Side-chain replacements in a minibinder against an Lrp/AsnC regulator

A phenylalanine on a strand of the target marked this site, between a leucine-bearing loop and a helix presenting methionine, tyrosine and isoleucine. The target was an Lrp/AsnC family transcriptional regulator from an unclassified Chryseobacterium, possibly one domain of it, and its partner was a 94-residue helical minibinder. Nothing was measured; all structures and outcomes were computed.

Target sequence: MTVFAQIQLKEHQQKALLSFMNEASKISEVMECYHMTGAFDILLKVCVKDMEEYTAVISNKLSNLPFVGTIQSVFVLTEAKRELGYDIQ

Starting binder: HLSEEELEEERRRIVQELQQLFQSFVNVAPKFNADPSAESLEDLRKIVGKMEKAIDRFKEVAPDSTAVIESLESYFSVIRILYLKLERRFKENQ

This is the structural model for those sequences.
Amino acid sequence: MTVFAQIQLKEHQQKALLSFMNEASKISEVMECYHMTGAFDILLKVCVKDMEEYTAVISNKLSNLPFVGTIQSVFVLTEAKRELGYDIQ
Amino acid sequence: HLSEEELEEERRRIVQELQQLFQSFVNVAPKFNADPSAESLEDLRKIVGKMEKAIDRFKEVAPDSTAVIESLESYFSVIRILYLKLERRFKENQ
């Protein structure tokens, strides 16, 4: 089960960004972590077994990250394609 | 008697409602665990009830969207089980 978490930080200084991304990257359920352009600051790809595990990840891990403001979860309905990377050759 | 355009808009509205309801459950359930109350249990019950109704409406509006329906029901089934566990635990502690 994959959920995309859209994060807005309480502060937008580079210190806050680096602190958040460093700690977020240590979370085993967080597969990908991106600093984004647009309406929110960080996109996390979170992989868990089910909604119960996702709820625990939110409350026990993501909500405790430094400078976290708001978390908006975007739930995957269907997946048409997933690539692991570009063919560089 | 909805047109194809009205059905598509209703479909989008229901999915957006469900996204908000899933997020609300994820936010409220841990708060209930940390500080149980009859009020917060009732809030959870209302969220779960609205999810069930929204999924039933989605099945009515978009019956052929079988993969989407399966995903929505999968999310909801776990939420419903978690709610029932929280409700039972709360009642046993009264």

The binder met the target with its first and third helices. Each step was made from, and compared with, the best design so far, called the reference.

The first step was Q23F/Y75R/V78A. Binder Gln23 had hydrogen-bonded to target Ser73, and Val78 had rested on target Asp50, Met51 and Glu52. Binder Tyr75 had lain among target Met1, Met51 and Phe75 while bonding to the Val76 backbone. For predicted binding, the combination was highly detrimental. No reliable pose emerged, perhaps because both helices gave up contacts at once.

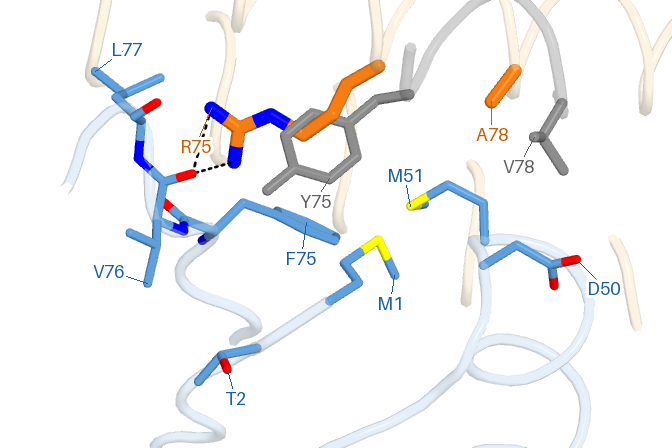
Y75R and V78A near target Met1, Met51 and Phe75, with old side chains gray, new ones orange and target residues blue. The close-ups each come from a single predicted structure, whose polar contacts are dashed; a bond that most other predictions lack is treated as absent in the text.

Q23K/V26I/Y75F revisited two of those positions and added Val26, which had touched target Tyr54 and Ile58. The computed affinity moved downward, and the binder's placement became uncertain. Phenylalanine lacks tyrosine's hydrogen-bonding hydroxyl, but any of the three replacements could have been responsible.

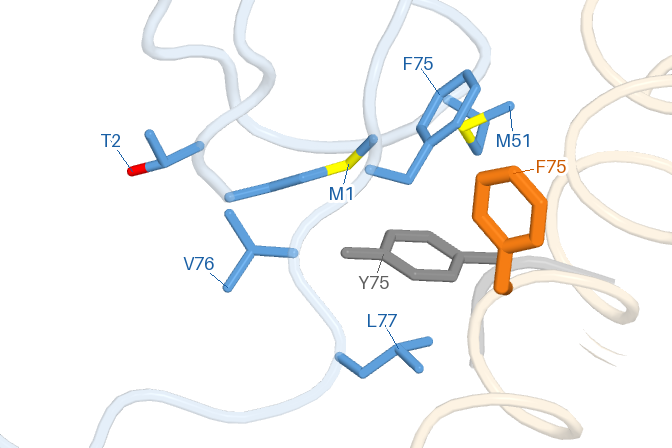
Y75F laid onto the earlier pose, near target Met1, Phe75 and Val76.

P30Q replaced a first-helix proline lying against target Thr55 and Ser59. The modelled grip loosened greatly, leaving no dependable pose. A long polar side chain probably fitted poorly against this part of the target helix.

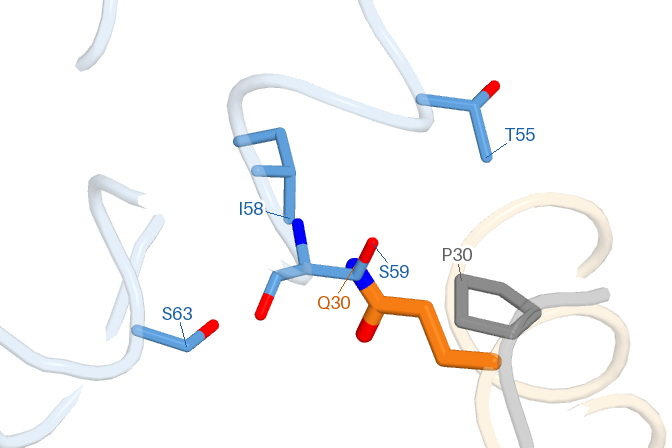
P30Q laid onto the earlier pose, beside target Thr55, Ile58 and Ser59.

Y75Q changed only the tyrosine nestled among target Met1, Met51, Phe75 and Val76. It was predicted to be detrimental to binding. Glutamine merely grazed the patch and lost the backbone hydrogen bond. Binder Lys85 gained a salt bridge to target Glu52, apparently too little to make up for the ring.

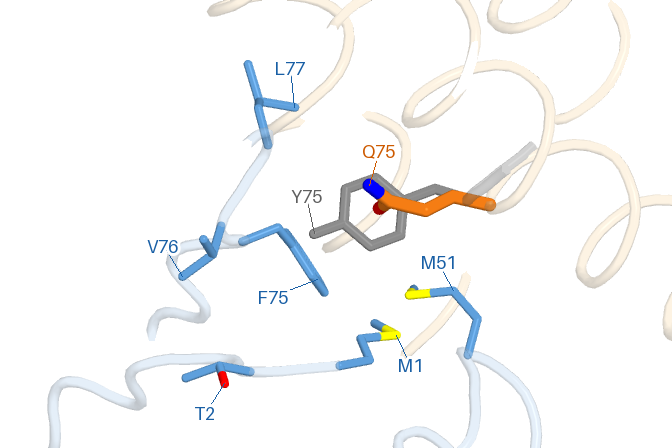
Y75Q among target Met51, Phe75, Val76 and Leu77.

In Q19I/A29M/V78A, Gln19 had brushed the target strand from Gln72 to Phe75, Ala29 had no steady partner, and Val78 had covered target Asp50 through Glu52. Expected affinity moved sharply downward. With no trustworthy pose, the contacts could not explain why.

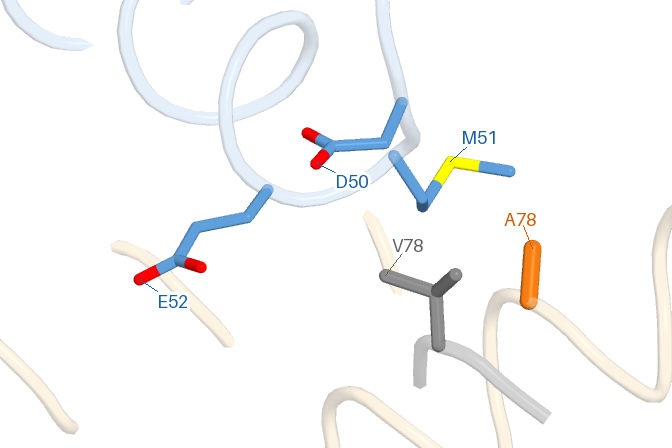
V78A beside target Asp50, Met51 and Glu52.

F22W enlarged the first-helix ring that had leaned on target Phe75. The predicted grip loosened drastically, and the binder could not be placed reliably. The indole was probably too bulky for the space.

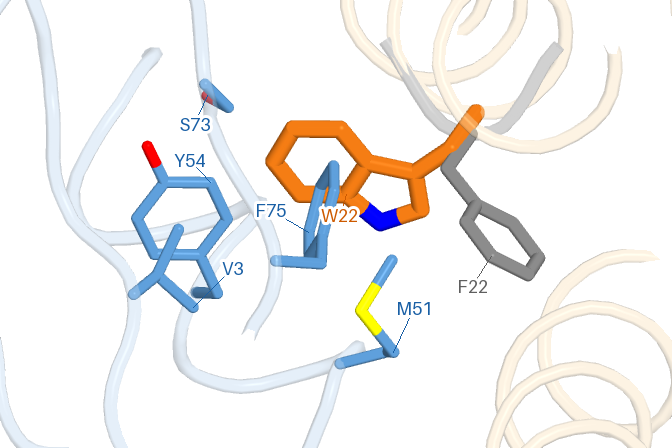
F22W laid onto the earlier pose, near target Val3, Tyr54 and Phe75.

F22I/V26A/V78A shrank three side chains that had met, respectively, target Phe75, the Tyr54 and Ile58 pair, and the area around Met51. For modelled binding, this was severely detrimental. No clear pose remained, plausibly because so much hydrophobic surface went at once.

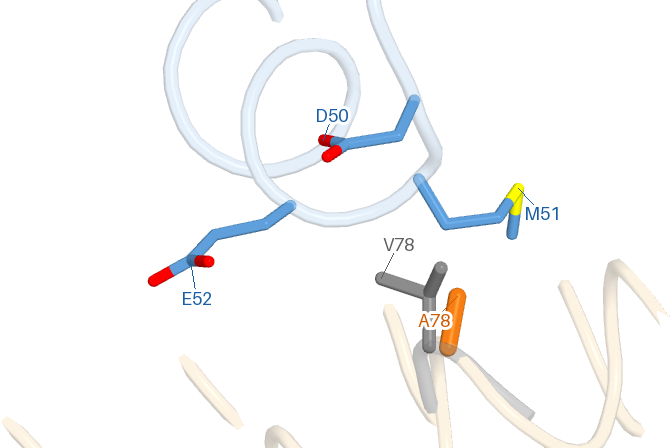
V78A laid onto the earlier pose, by target Asp50, Met51 and Glu52.

S71E replaced a third-helix serine that had touched target Leu77 and hydrogen-bonded to its backbone. Predicted affinity moved upward, and the variant became the reference. Glu71 stayed against Leu77 without that bond. The contacts did not explain the gain, though glutamate's greater preference for helices may have helped.

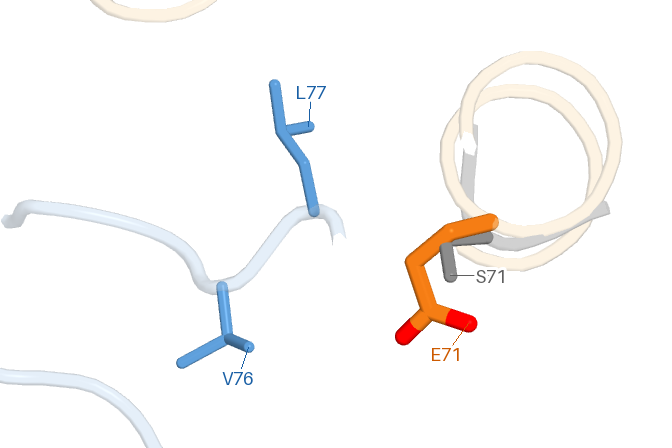
S71E next to target Val76 and Leu77.

E17L/Q19N/Q23N altered the first helix. Glu17 had no lasting target contact, while both glutamines bonded to the backbone of target Ser73 in this reference. The computed grip tightened, and all three replacements were carried forward. Both asparagines kept the backbone bonds, although the bond from position 23 to the serine side chain disappeared. Shorter amides may reach a strand with less flexibility to lose, but no replacement was isolated.

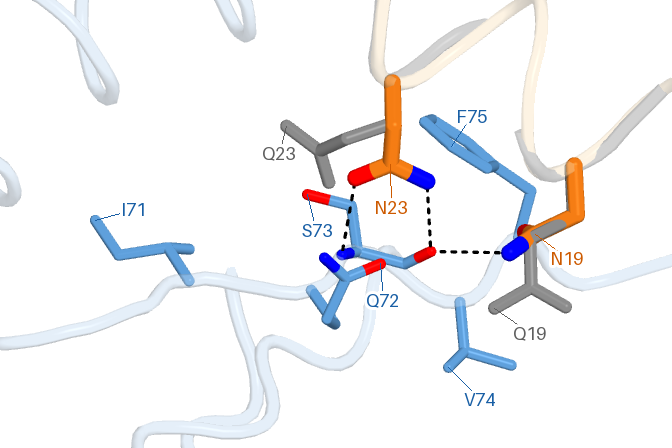
Q19N and Q23N along target Gln72, Ser73 and Val74.

L82Y replaced a third-helix leucine resting on target Glu52. For predicted binding it was about neutral, so the reference stood. Tyr82 also reached target Thr55, seemingly with little net benefit.

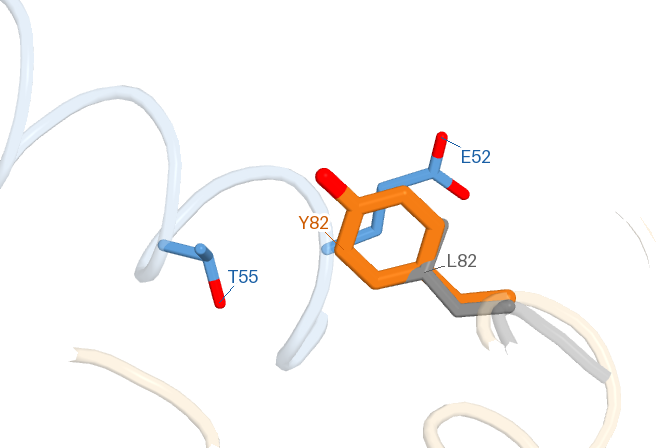
L82Y beside target Glu52 and Thr55.

V26I/V68T/Y75D changed the valine on target Tyr54 and Ile58, the valine on target Leu77, and the tyrosine on the target's Met1 and Phe75 patch. Modelled affinity fell steeply, with no credible pose. A short, charged aspartate in that hydrophobic patch was a likely cause, though the other replacements may have contributed.

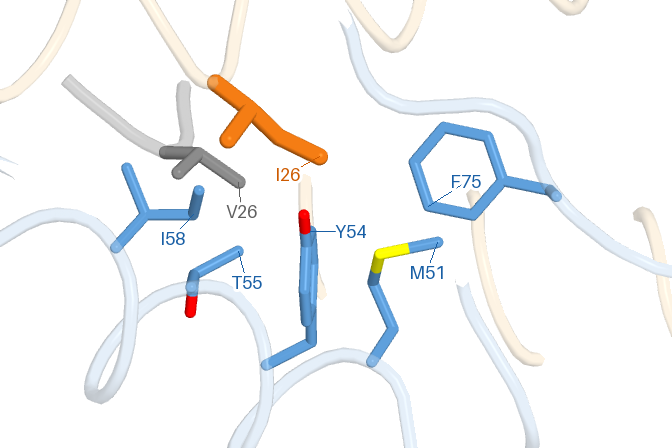
V26I near target Tyr54, Thr55 and Ile58.

P30I returned to the proline against target Thr55 and Ser59. The expected grip loosened. Ile30 added target Ile58, and binder Phe22 gained target Val3, Tyr54 and Ser73. However, binder Tyr75 lost its packing against target Met51 and Val76, and Val78 left target Asp50. The first helix seemed to settle in at the expense of the third.

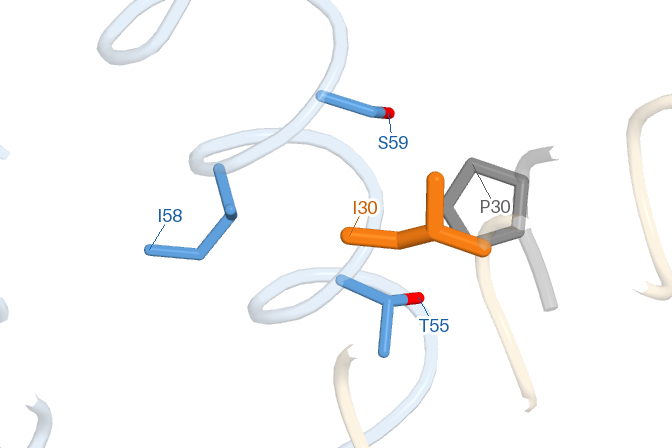
P30I against target Thr55, Ile58 and Ser59.

P30I/V78A paired that replacement with a trim of the valine on target Asp50, Met51 and Glu52. For computed binding, the pair was beneficial, and it became the reference. Ile30 lay on target Ile58 and Ser59, Ala78 kept only target Met51, and binder Phe22 again widened its contacts. Binder Val26 lost target Ile58, and Tyr75 lost target Met51.

Since P30I alone had hurt, V78A made the difference here, perhaps by giving the third helix room to follow a shift in the first. The earlier losses involving V78A had all retained Pro30 and included other replacements.

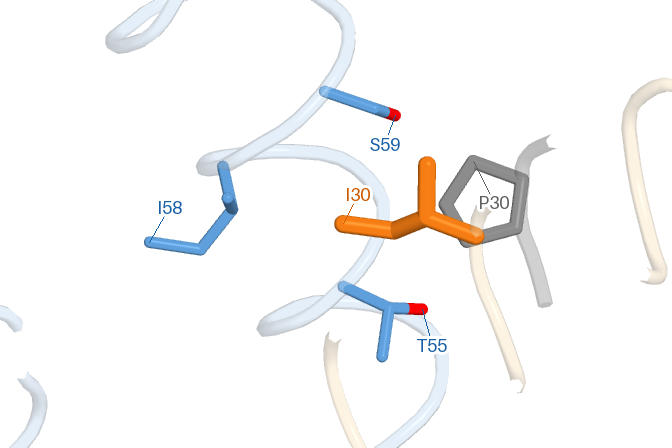
P30I with target Thr55, Ile58 and Ser59.

A67G/I79V/L82Y fell within the third helix. Ala67 had skimmed target Leu77 and Thr78, Ile79 had touched target Met51, and Leu82 had touched target Met51 and Glu52. The predicted grip tightened, and the set was kept. Gly67 grazed Thr78, Val79 retained Met51, and Tyr82 added packing and a hydrogen bond to target Thr55. Binder Asn23 and Val26 picked up target Gln72 and Ile58, respectively. L82Y had been neutral earlier, so the smaller side chains now nearby may have let the ring fit better, but the credit could not be divided.

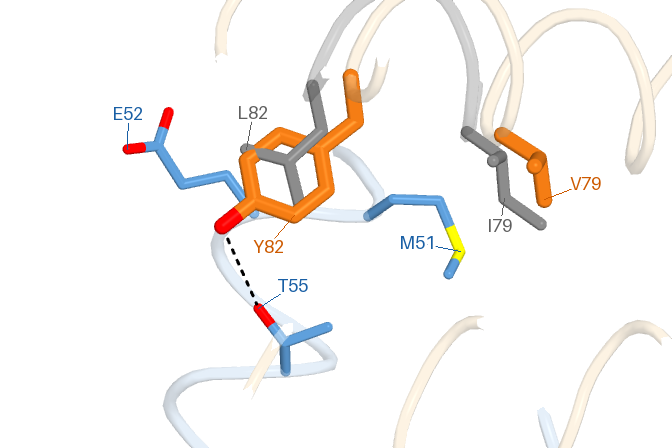
L82Y and I79V near target Met51, Glu52 and Thr55.

S65R/S74Y replaced a loop serine and a third-helix serine, neither in steady contact with the target. For modelled binding, the pair was roughly neutral and was not kept. Arg65 found no partner. Tyr74 lay against target Met1 and bonded to its backbone, a gain possibly offset by binder Val26 losing target Ile58.

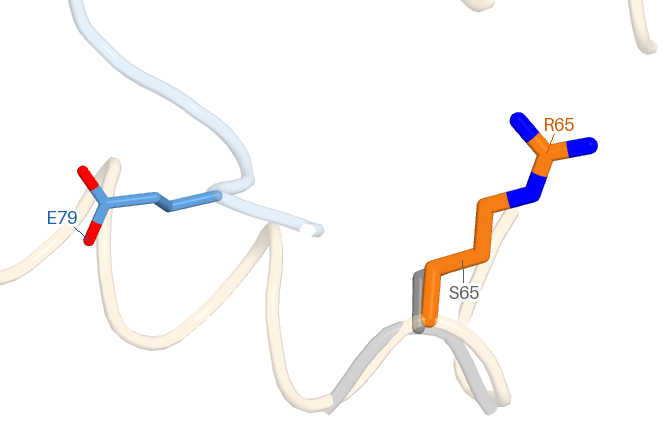
S65R with target Glu79.

F25A/A29R changed Phe25, which had pressed on target Met51, and Ala29, which had just reached target Thr55. Computed affinity moved far downward, and the pose became unreliable. Uncovering the methionine, crowding the target helix with arginine, or both could have been responsible.

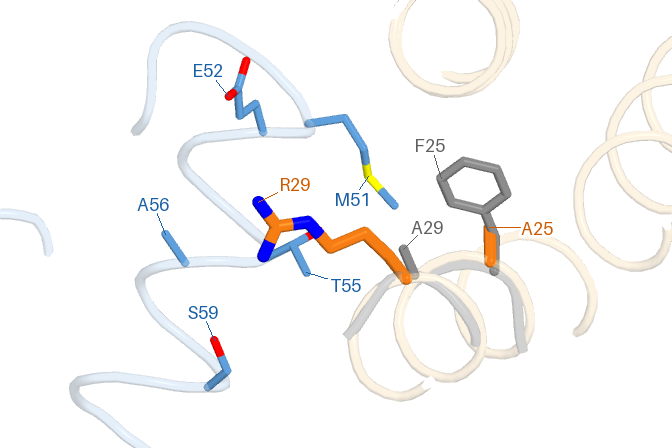
F25A and A29R near target Met51, Glu52 and Thr55.

Y82W replaced the tyrosine that had covered target Met51 and Glu52 and bonded to Thr55. The predicted grip loosened greatly. The binder took a different pose, with Trp82 on target Ile58 and Ser59, suggesting that a spot open to leucine or tyrosine could not accommodate an indole.

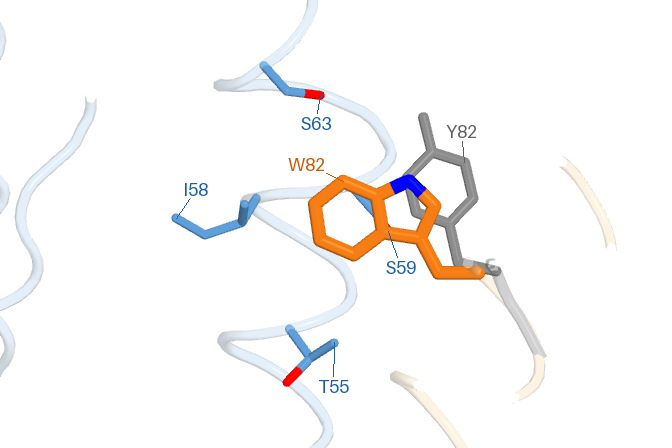
Y82W with the old binder laid onto the new pose, near target Thr55, Ile58 and Ser59.

In Q16A/S65R/V68I, only Val68 had a steady partner, target Leu77. For expected binding, the set was essentially neutral, and the reference stayed. Ala16 and Arg65 made no lasting contacts. Ile68 additionally reached target Glu79 while binder Val26 lost target Ile58, perhaps an even trade.

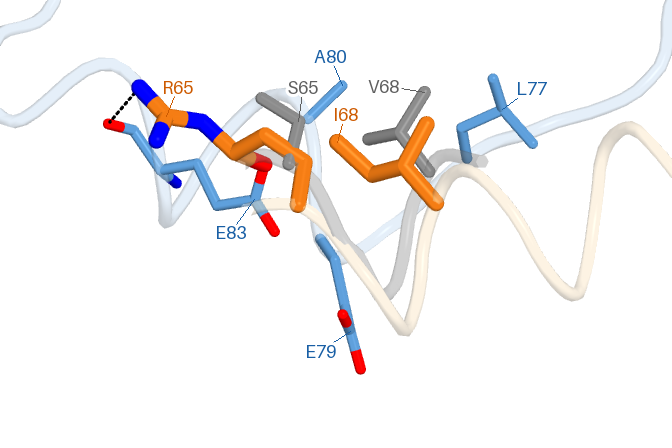
V68I and S65R with target Leu77, Glu79 and Ala80.

The best design overall was therefore E17L/Q19N/Q23N/P30I/A67G/S71E/V78A/I79V/L82Y. It was predicted to bind far better than the start, with a confidently modelled interface.

Final binder: HLSEEELEEERRRIVQLLNQLFNSFVNVAIKFNADPSAESLEDLRKIVGKMEKAIDRFKEVAPDSTGVIEELESYFSAVRIYYLKLERRFKENQ

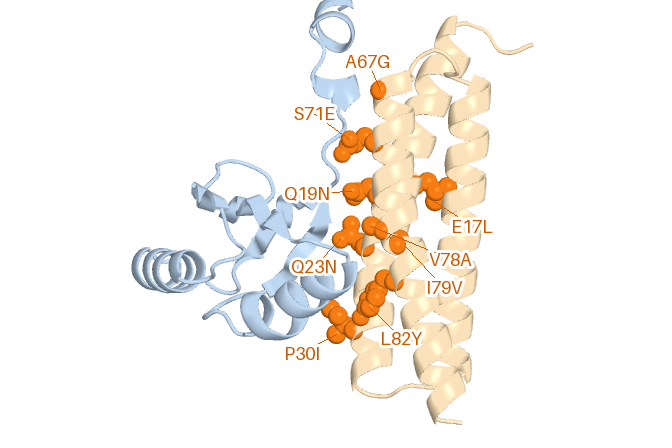
The whole final complex, with the target pale blue, the binder pale orange and side chains that differ from the start as orange spheres.

The predictions favored a hydrophobic center built on binder Phe22 and Tyr75. Both met target Phe75, and the tyrosine also bonded to the backbone of target Thr2 and Val76. Around them, binder Phe25 and Val79 covered target Met51, binder Val26 and Ile30 followed the target helix from Tyr54 to Ser59, and binder Val15, Val68 and Leu72 surrounded target Leu77. Ile30 was favored only alongside the small Ala78.

At the edges, the favored design used polar groups: short amides at binder positions 19 and 23 for the target Ser73 backbone, Glu71 for target Thr78, Tyr82 for target Thr55, and Arg89 for a salt bridge to target Glu52. On the binder, the predictions argued against tryptophan at 22 or 82, glutamine at 30, giving up Tyr75, and combinations that stripped the rings from 22 or 25.